# Substitutions in a minibinder for a VanZ-like protein

The target is a VanZ-like domain-containing protein from Paenibacillaceae.

Target sequence: MKQTNHSPRSWWRWLPALLWMGVIFWLSSRTGDQLGGIMPWFQKLLPFMQSFDWGHFVAYFILAFLLAYGFGARALRWRVRLLVVLLCVLYGVSDEYHQSFVDGRTPDANDIRNDGIGALLAMLALSVPMIRRRWTRFGR

Starting binder sequence: MEELLKIIYKFVKKAAEEMLARQKKNLKKAKKRADESGSPEDIAAYKKHKKKVKEMEKYMPYAIEAVMALIRLIIILLMDLLN

Predicted structure:
């Protein structure tokens, strides 16, 4: 069977990123007590995570890859990778605004910093030859 | 494009002001709680919140400008992508 050479610009490529943004929003809607109830499960999966502070790194690392998936092969261009990082930072700003309406949550610029670092690390990972080769197959 | 950025600025500024106003309201609640209870926990929570609100108010104009710069750069990169 011959592999098709499609350059998918279809809207479906953006669904994983949109769904993950919804997950981030839902987690940000949780109070500190609600997050304390689910922390043991996260620590079982991610033993190094002592608090949800690490969650900003992980969540935005994942979001950056999912946004890059929406751009496809174009995400290998450095300007698109910068765009992905900036979009993640903007979403992080909006998420801090949303958190200001959640009781027991206070906006924190350190969270936005961690969001940006997570996204930046994800986009730097696209420079690794093994990941880069796999990416060209996904974004054809 | 300058008209779009003026509209975005108004929304960003309004959102920032609403966020600060809510934090000041929550600070007043924390002060009332600390004054009524007198407990060390409530006093510490008030002082921590007061410090954060003071920093937020001090840096809010710079934060608005930073968000506007972020948005401008995103628009530039999006326009470049369309070329």
């Amino acid at each position: 069977m011959k592999q098709t050479n499609h350059s998918p610009r279809s809207w479906w490529r953006w669904l994983p990123a949109l769904l993950w943004m919804g997950v981030i929003f839902w987690l940000s809607s949780r109070t500190g007590d609600q997050l304390g109830g689910i922390m043991p499960w996260f620590q079982k999966l991610l033993p190094f995570m002592q608090s949800f502070d690490w969650g900003h790194f992980v969540a935005y690392f994942i979001l950056a890859f999912l946004l890059a998936y929406g751009f496809g092969a174009r995400a290998l261009r450095w300007r698109v990778r910068l765009l992905v990082v900036l979009l993640c930072v903007l979403y992080g700003v909006s998420d801090e605004y949303h958190q200001s309406f959640v009781d027991g949550r206070t906006p924190d610029a350190n969270d936005i910093r961690n969001d940006g670092i997570g996204a930046l690390l994800a986009m730097l990972a696209l420079s690794v030859p093994m990941i880069r080769r796999r990416w060209t197959r996904f974004g054809r | 494009m300058e008209e779009l950025l003026k509209i975005i600025y108004k929304f960003v500024k309004k959102a920032a002001e609403e966020m600060l106003a809510r934090q000041k309201k929550n600070l007043k609640k924390a002060k009332k709680r600390a004054d009524e209870s007198g407990s060390p926990e409530d006093i510490a929570a008030y002082k921590k919140h007061k410090k954060k609100v003071k920093e937020m108010e001090k840096y809010m104009p710079y934060a608005i400008e930073a968000v506007m710069a972020l948005i401008r750069l995103i628009i530039i990169l999006l326009m470049d992508l369309l070329n």

All structures and outcomes described here are computed predictions, not experimental measurements.

## Contacts along the binder's two helices

Binder Ala15 and Met19, in helix 1, both rest against target Tyr97, and the methionine also reaches Ser100 and Pro107. Is this binder improved by A15T with M19L?

Prediction: It appears not; modelled binding is far worse. The mutant cannot be placed reliably on the target. Branched side chains may fit poorly here, but neither substitution is tested alone.

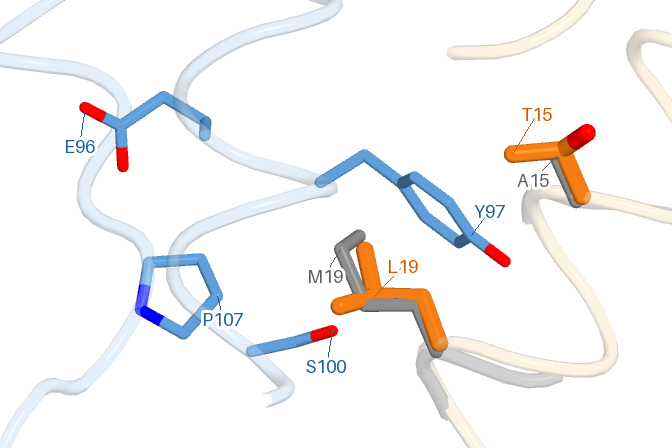
A15T and M19L near target Tyr97, Ser100 and Pro107, with old side chains gray, new ones orange and target residues blue. Dashes in these pictures mark polar contacts in a single prediction; the text counts only contacts that most of the models share.

In helix 2, binder Leu73 touches target Leu86, and binder Leu78 touches target Leu83. What do L73Y and L78D do to the strength of the complex?

Prediction: They greatly weaken the computed complex, leaving its arrangement uncertain. Aspartate's charge beside a target leucine is a plausible cost, though the tyrosine may contribute.

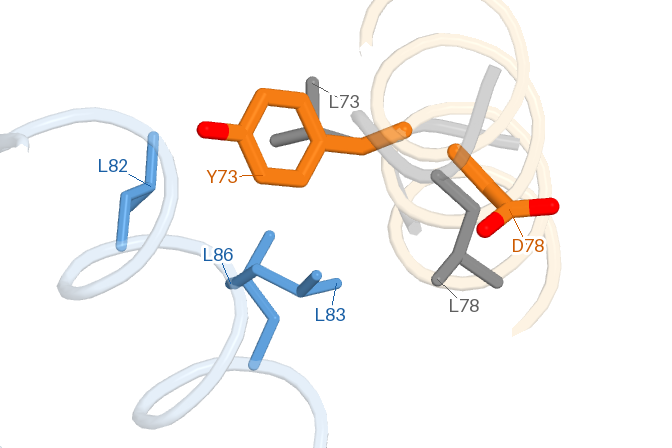
L73Y and L78D, laid onto the earlier design's pose, near target Leu82, Leu83 and Leu86.

Binder Leu77 lies against target Leu82 and Leu83. Is L77I deleterious to binding?

Prediction: Yes, it is expected to be deleterious. Isoleucine keeps both partners, while binder Leu81 shifts from target Phe71 to Val80. Branching nearer the backbone probably alters how this end of the helix sits.

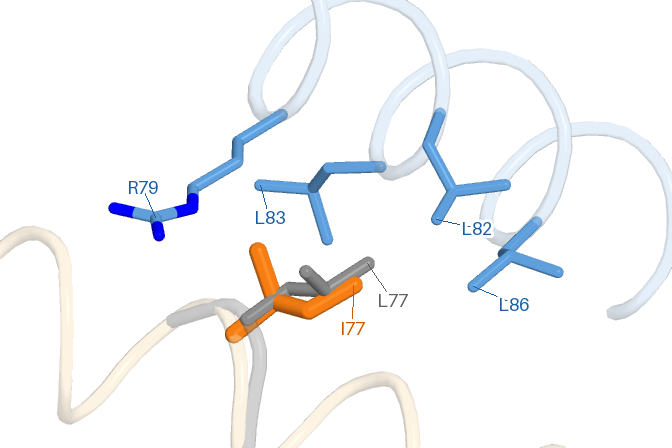
L77I beside target Arg79, Leu82, Leu83 and Leu86.

Binder Gln23 meets target Pro107, and binder Leu73 meets target Leu86. Does the Q23I, L73K mutant bind less or more avidly than the current lead, still the starting design?

Prediction: Far less avidly, according to the model, which finds no dependable binding position. Losing a polar amide or placing a charge near leucine could matter, but the effects cannot be separated.

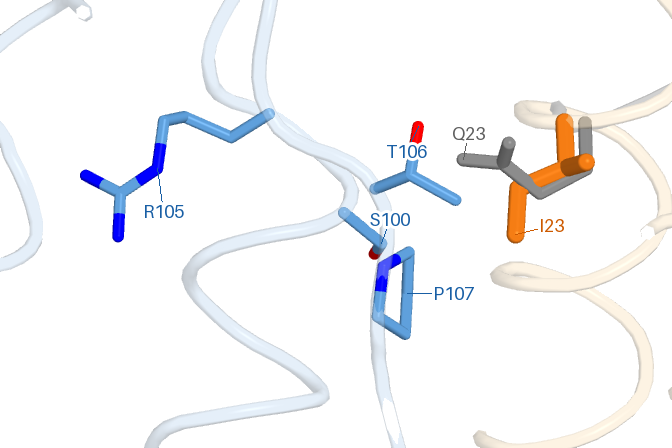
Q23I, laid onto the earlier design's pose, near target Ser100, Arg105, Thr106 and Pro107.

Binder Glu18 hydrogen-bonds to target Tyr97, and binder Asp80 forms a salt bridge with target Arg79. If E18Q and D80N went in, would the complex be more or less stable?

Prediction: Less stable, as computed, with no trustworthy placement. Both acids become neutral amides, so giving up the salt bridge is one possible cause.

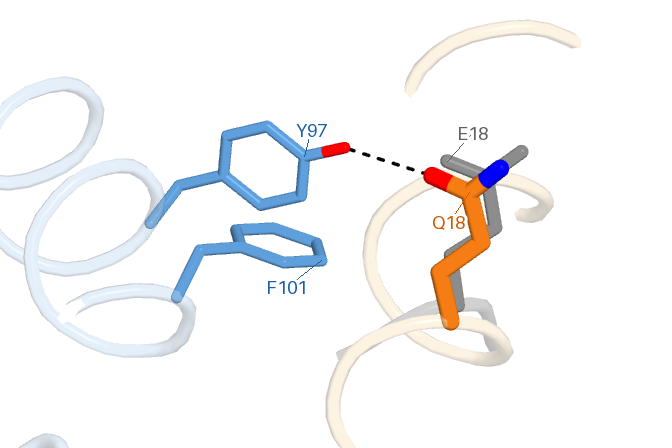
E18Q near target Tyr97 and Phe101.

Binder Met19 contacts target Tyr97, Ser100 and Pro107, while binder Leu81 contacts target Phe71. Do M19F and L81V leave binding unchanged?

Prediction: Yes, predicted binding is about the same, and neither is kept. Phenylalanine retains methionine's partners, and valine touches target Phe71 and Val80. Both sites seem to allow some variation in hydrophobic shape.

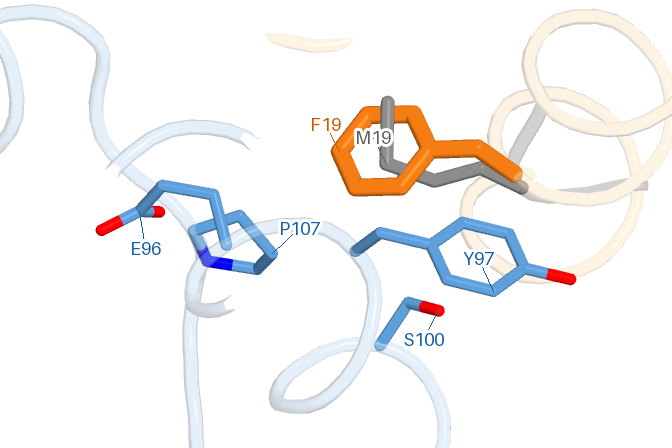
M19F among target Glu96, Tyr97, Ser100 and Pro107.

## Around target Tyr97 and the nearby loop

Binder Glu18 still donates its acidic side chain to a hydrogen bond with target Tyr97. Is this binder improved by E18P?

Prediction: It appears so; modelled binding improves, and this mutant becomes the current lead. Binder Pro18 settles against target Phe101, and the backbone of binder Ala15 now hydrogen-bonds to target Tyr97. Proline often disrupts helices because it lacks an amide hydrogen, but here it may free a nearby carbonyl for the tyrosine while offering the phenylalanine a nonpolar ring.

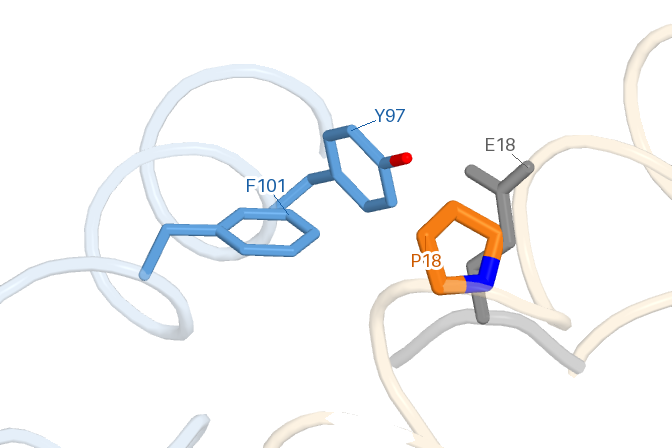
E18P beside target Tyr97 and Phe101.

Binder Asn26, in helix 1, and His49, in helix 2, have no lasting target contact. What do N26Y and H49Y do to the strength of the complex?

Prediction: They strengthen the modelled complex, and both are kept. Binder Tyr26 lies on target Asp103 and Gly104, while binder Tyr49 grazes target Arg105 and Thr106. Binder Gln23 gains hydrogen bonds to target Thr106 and the Arg105 backbone. The larger rings may help hold this loop, though their separate contributions are unknown.

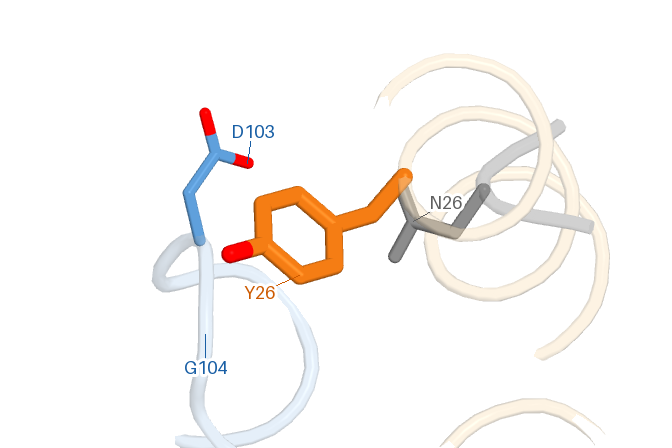
N26Y beside target Asp103 and Gly104.

Binder Ala15 both nestles against target Tyr97 and hydrogen-bonds to it through the backbone. Is A15G deleterious to binding?

Prediction: Yes, computed binding suffers. The hydrogen bond survives, but the packing goes with the methyl group. Binder Pro18, Met19 and Arg22 also lose contacts with target Phe101, suggesting that this stretch loosens.

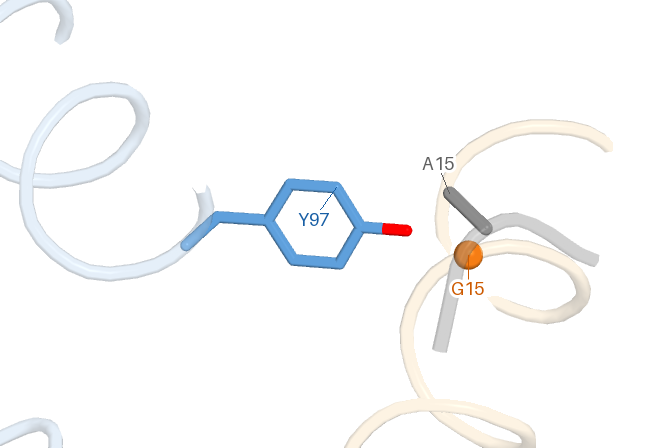
A15G beside target Tyr97.

Binder Lys14 has no regular target partner, whereas neighbouring Ala15 touches target Tyr97. Does the K14R, A15G mutant bind less or more avidly than the current lead?

Prediction: Less avidly, in the model. Binder Arg14 finds no partner either, and the same target Phe101 contacts disappear. New hydrogen bonds from binder Arg22 to target Ser100 apparently do not compensate.

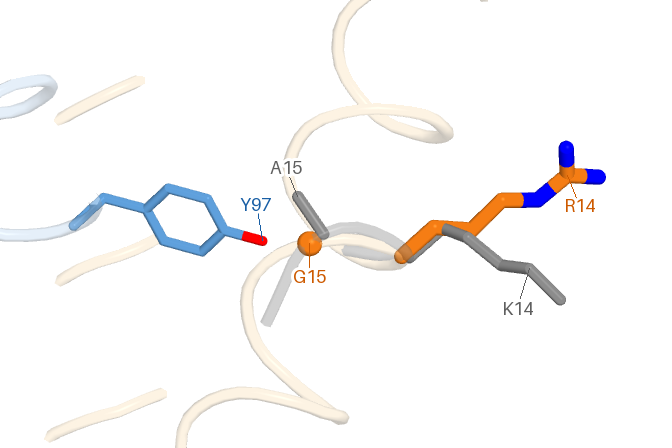
K14R and A15G with target Tyr97.

Binder Ala30, farther along helix 1, has no settled target contact, while binder Ala15 still rests on target Tyr97. If A15G and A30L went in, would the complex be more or less stable?

Prediction: More stable, as modelled, making this the current lead. Binder Gly15 keeps its backbone hydrogen bond, and this time the target Phe101 contacts survive. Binder Met19 and Tyr49 gain packing against target Pro107 and Gly104, respectively, although binder Gln23 loses its bond to target Thr106. Since A15G alone is unfavorable, A30L appears responsible. The leucine makes no steady contact that explains this; it may stabilize the binder's fold.

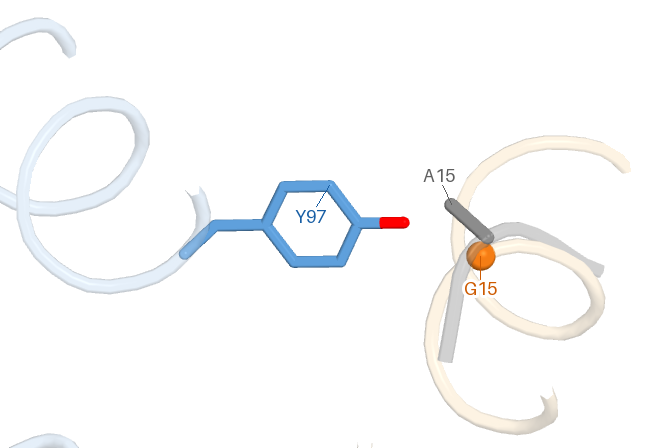
A15G next to target Tyr97.

## The target's loop and leucine-rich helix

Binder Tyr49 covers target Gly104 and Thr106, and binder Ile71 just brushes target Leu90. Is this binder improved by Y49E with I71Y?

Prediction: It appears not; predicted binding worsens sharply. Binder Glu49 hydrogen-bonds to target Thr106, and binder Tyr71 presses on target Leu90. However, target Asp103 loses binder Arg22 and Tyr26, and target Phe101 loses binder Met19. Either substitution could be disturbing the fit around the loop.

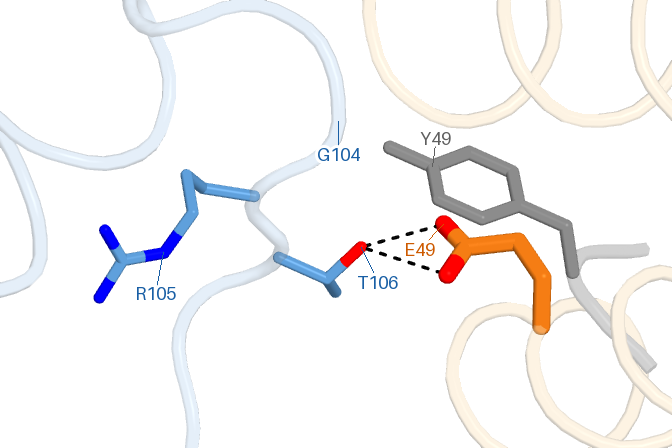
Y49E near target Gly104, Arg105 and Thr106.

Binder Leu73 sits against target Leu86. What does L73E do to the strength of the complex?

Prediction: Nothing notable in the model, and the current lead stays. Glutamate only skims target Leu86, so this contact seems dispensable. That hints that L78D and Q23I drive the earlier losses, although those mutants have different residues at binder position 73 and a different background.

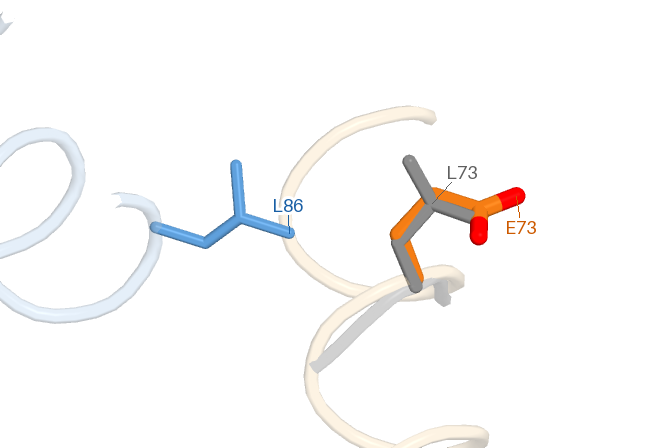
L73E beside target Leu86.

Binder Tyr49 contacts target Gly104 and Thr106, and binder Leu77 contacts target Leu82 and Leu83. Is Y49Q with L77Y deleterious to binding?

Prediction: Yes, the expected loss is large. Binder Gln49 hardly reaches target Thr106, while binder Tyr77 keeps both leucines and adds target Arg79. Binder Tyr26 and Lys29 lose target Asp103, and binder Leu73 loses target Leu86. A missing ring at the loop and extra bulk at the helix may both hurt.

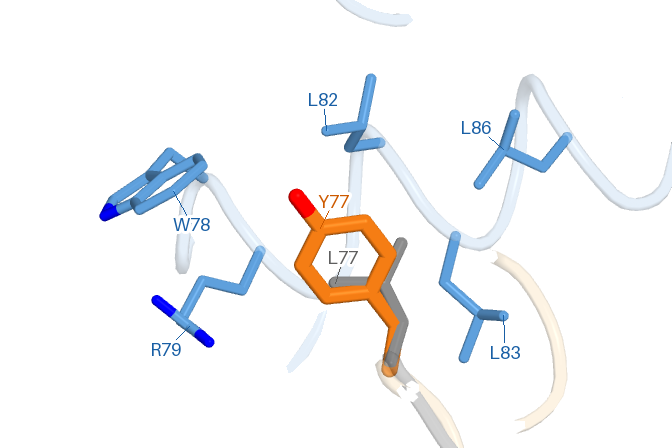
L77Y among target Trp78, Arg79, Leu82, Leu83 and Leu86.

Binder Arg22 lies on target Phe101, bonds to its backbone and forms a salt bridge with Asp103. Binder Tyr26 covers target Asp103 and Gly104. Does the R22H, Y26V mutant bind less or more avidly than the current lead?

Prediction: About equally avidly, as computed, so it is not adopted. Histidine stays on target Phe101 and valine grazes Gly104, but the salt bridges to target Asp103 vanish. A new hydrogen bond from binder Tyr49 to the target Gly104 backbone may offset the losses.

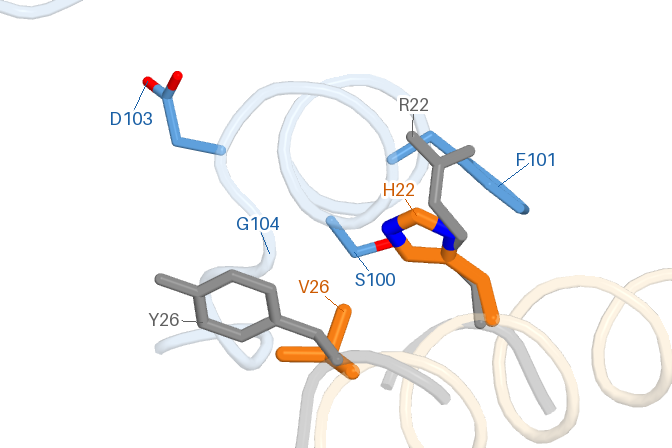
R22H and Y26V near target Ser100, Phe101, Asp103 and Gly104.

Binder Tyr26 touches target Asp103 and Gly104, and binder Leu77 touches target Leu82 and Leu83. If Y26T and L77Y went in, would the complex be more or less stable?

Prediction: Far less stable, in the model. Binder Tyr77 adds target Arg79 and Leu86, but threonine has no steady partner, and binder Gln23, Lys29 and Tyr49 lose contacts with the target loop. Because the previous mutant tolerates a small residue at binder position 26, the bulk of L77Y is the likelier cause, though it is never tested alone.

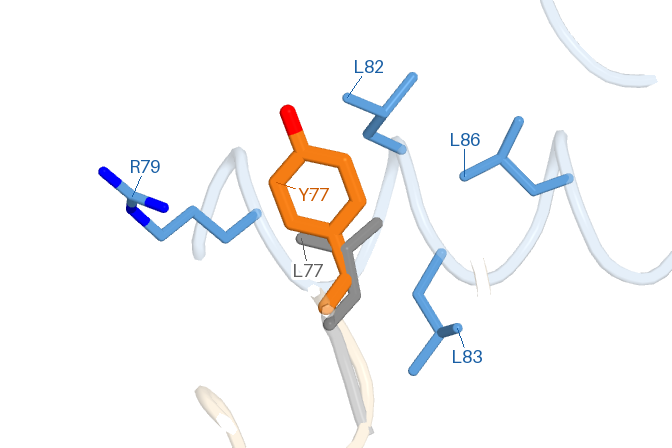
L77Y beside target Arg79, Leu82, Leu83 and Leu86.

Binder Pro18 meets target Phe101, and binder Ile74 sits among target Leu86, Leu87 and Leu90. Do P18L and I74L leave binding unchanged?

Prediction: No, predicted binding goes down. Binder Leu18 makes only glancing contact with target Tyr97 and Phe101. Binder Leu74 keeps isoleucine's partners, but binder Leu70 loses target Val89. A poorer fit at either site could be responsible.

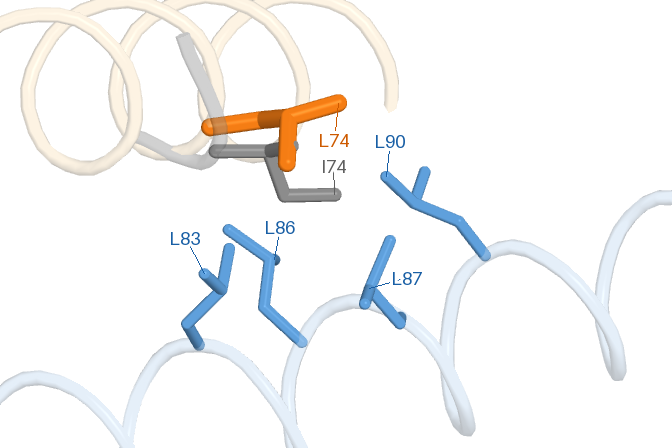
I74L among target Leu83, Leu86, Leu87 and Leu90.

Binder Ile75, in helix 2, has no persistent target contact. Does I75L leave binding unchanged?

Prediction: Yes, modelled binding is essentially unchanged, and the current lead stays. Leucine does not engage the target either, which probably explains why the exchange matters little.

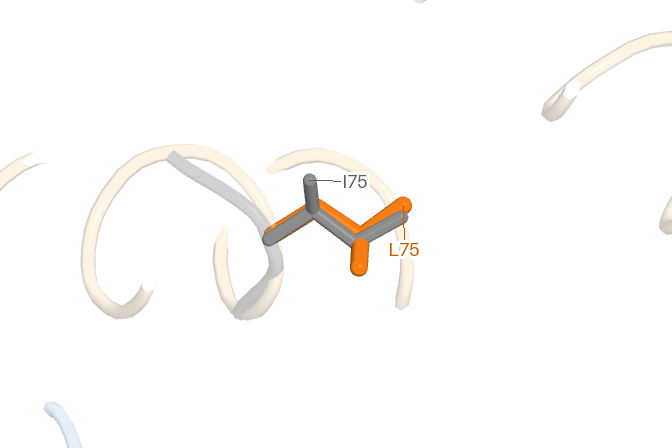
I75L, with no target residue close enough to be drawn.

## The whole interface

The best design carries A15G, E18P, N26Y, A30L and H49Y. It is predicted to bind far better than the start, with a confidently modelled interface.

Final binder sequence: MEELLKIIYKFVKKGAEPMLARQKKYLKKLKKRADESGSPEDIAAYKKYKKKVKEMEKYMPYAIEAVMALIRLIIILLMDLLN

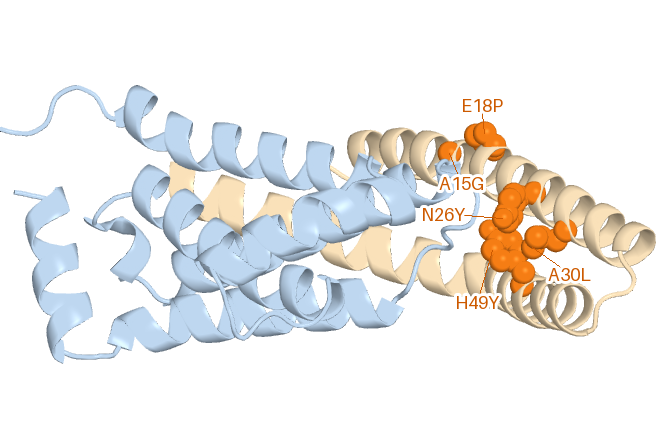
The final complex, with the target pale blue, the binder pale orange and side chains that differ from the start as orange spheres.

## What this target wants from a binder

Along the target's leucine-rich helix, the predictions favor aliphatic side chains: binder Leu70, Ile74, Leu77 and Leu78, with Leu81 on target Phe71 and binder Asp80 paired with target Arg79. Shape seems to matter at binder position 77, where even isoleucine is worse, whereas position 73 accepts glutamate.

Around target Tyr97 and Phe101, they favor proline at binder position 18, a sizeable hydrophobic residue at 19 and a backbone hydrogen bond from 15. Glycine at 15 is favored only alongside binder Leu30. At the target loop from Asp103 to Pro107, they favor hydrogen bonding by binder Gln23 and the pair Tyr26 and Tyr49, although binder Arg22 and Tyr26 can be replaced together at little predicted cost.

The predictions argue against tyrosine at binder position 77, a charge at 78 and removing the ring at 49, though each of these warnings comes from paired substitutions.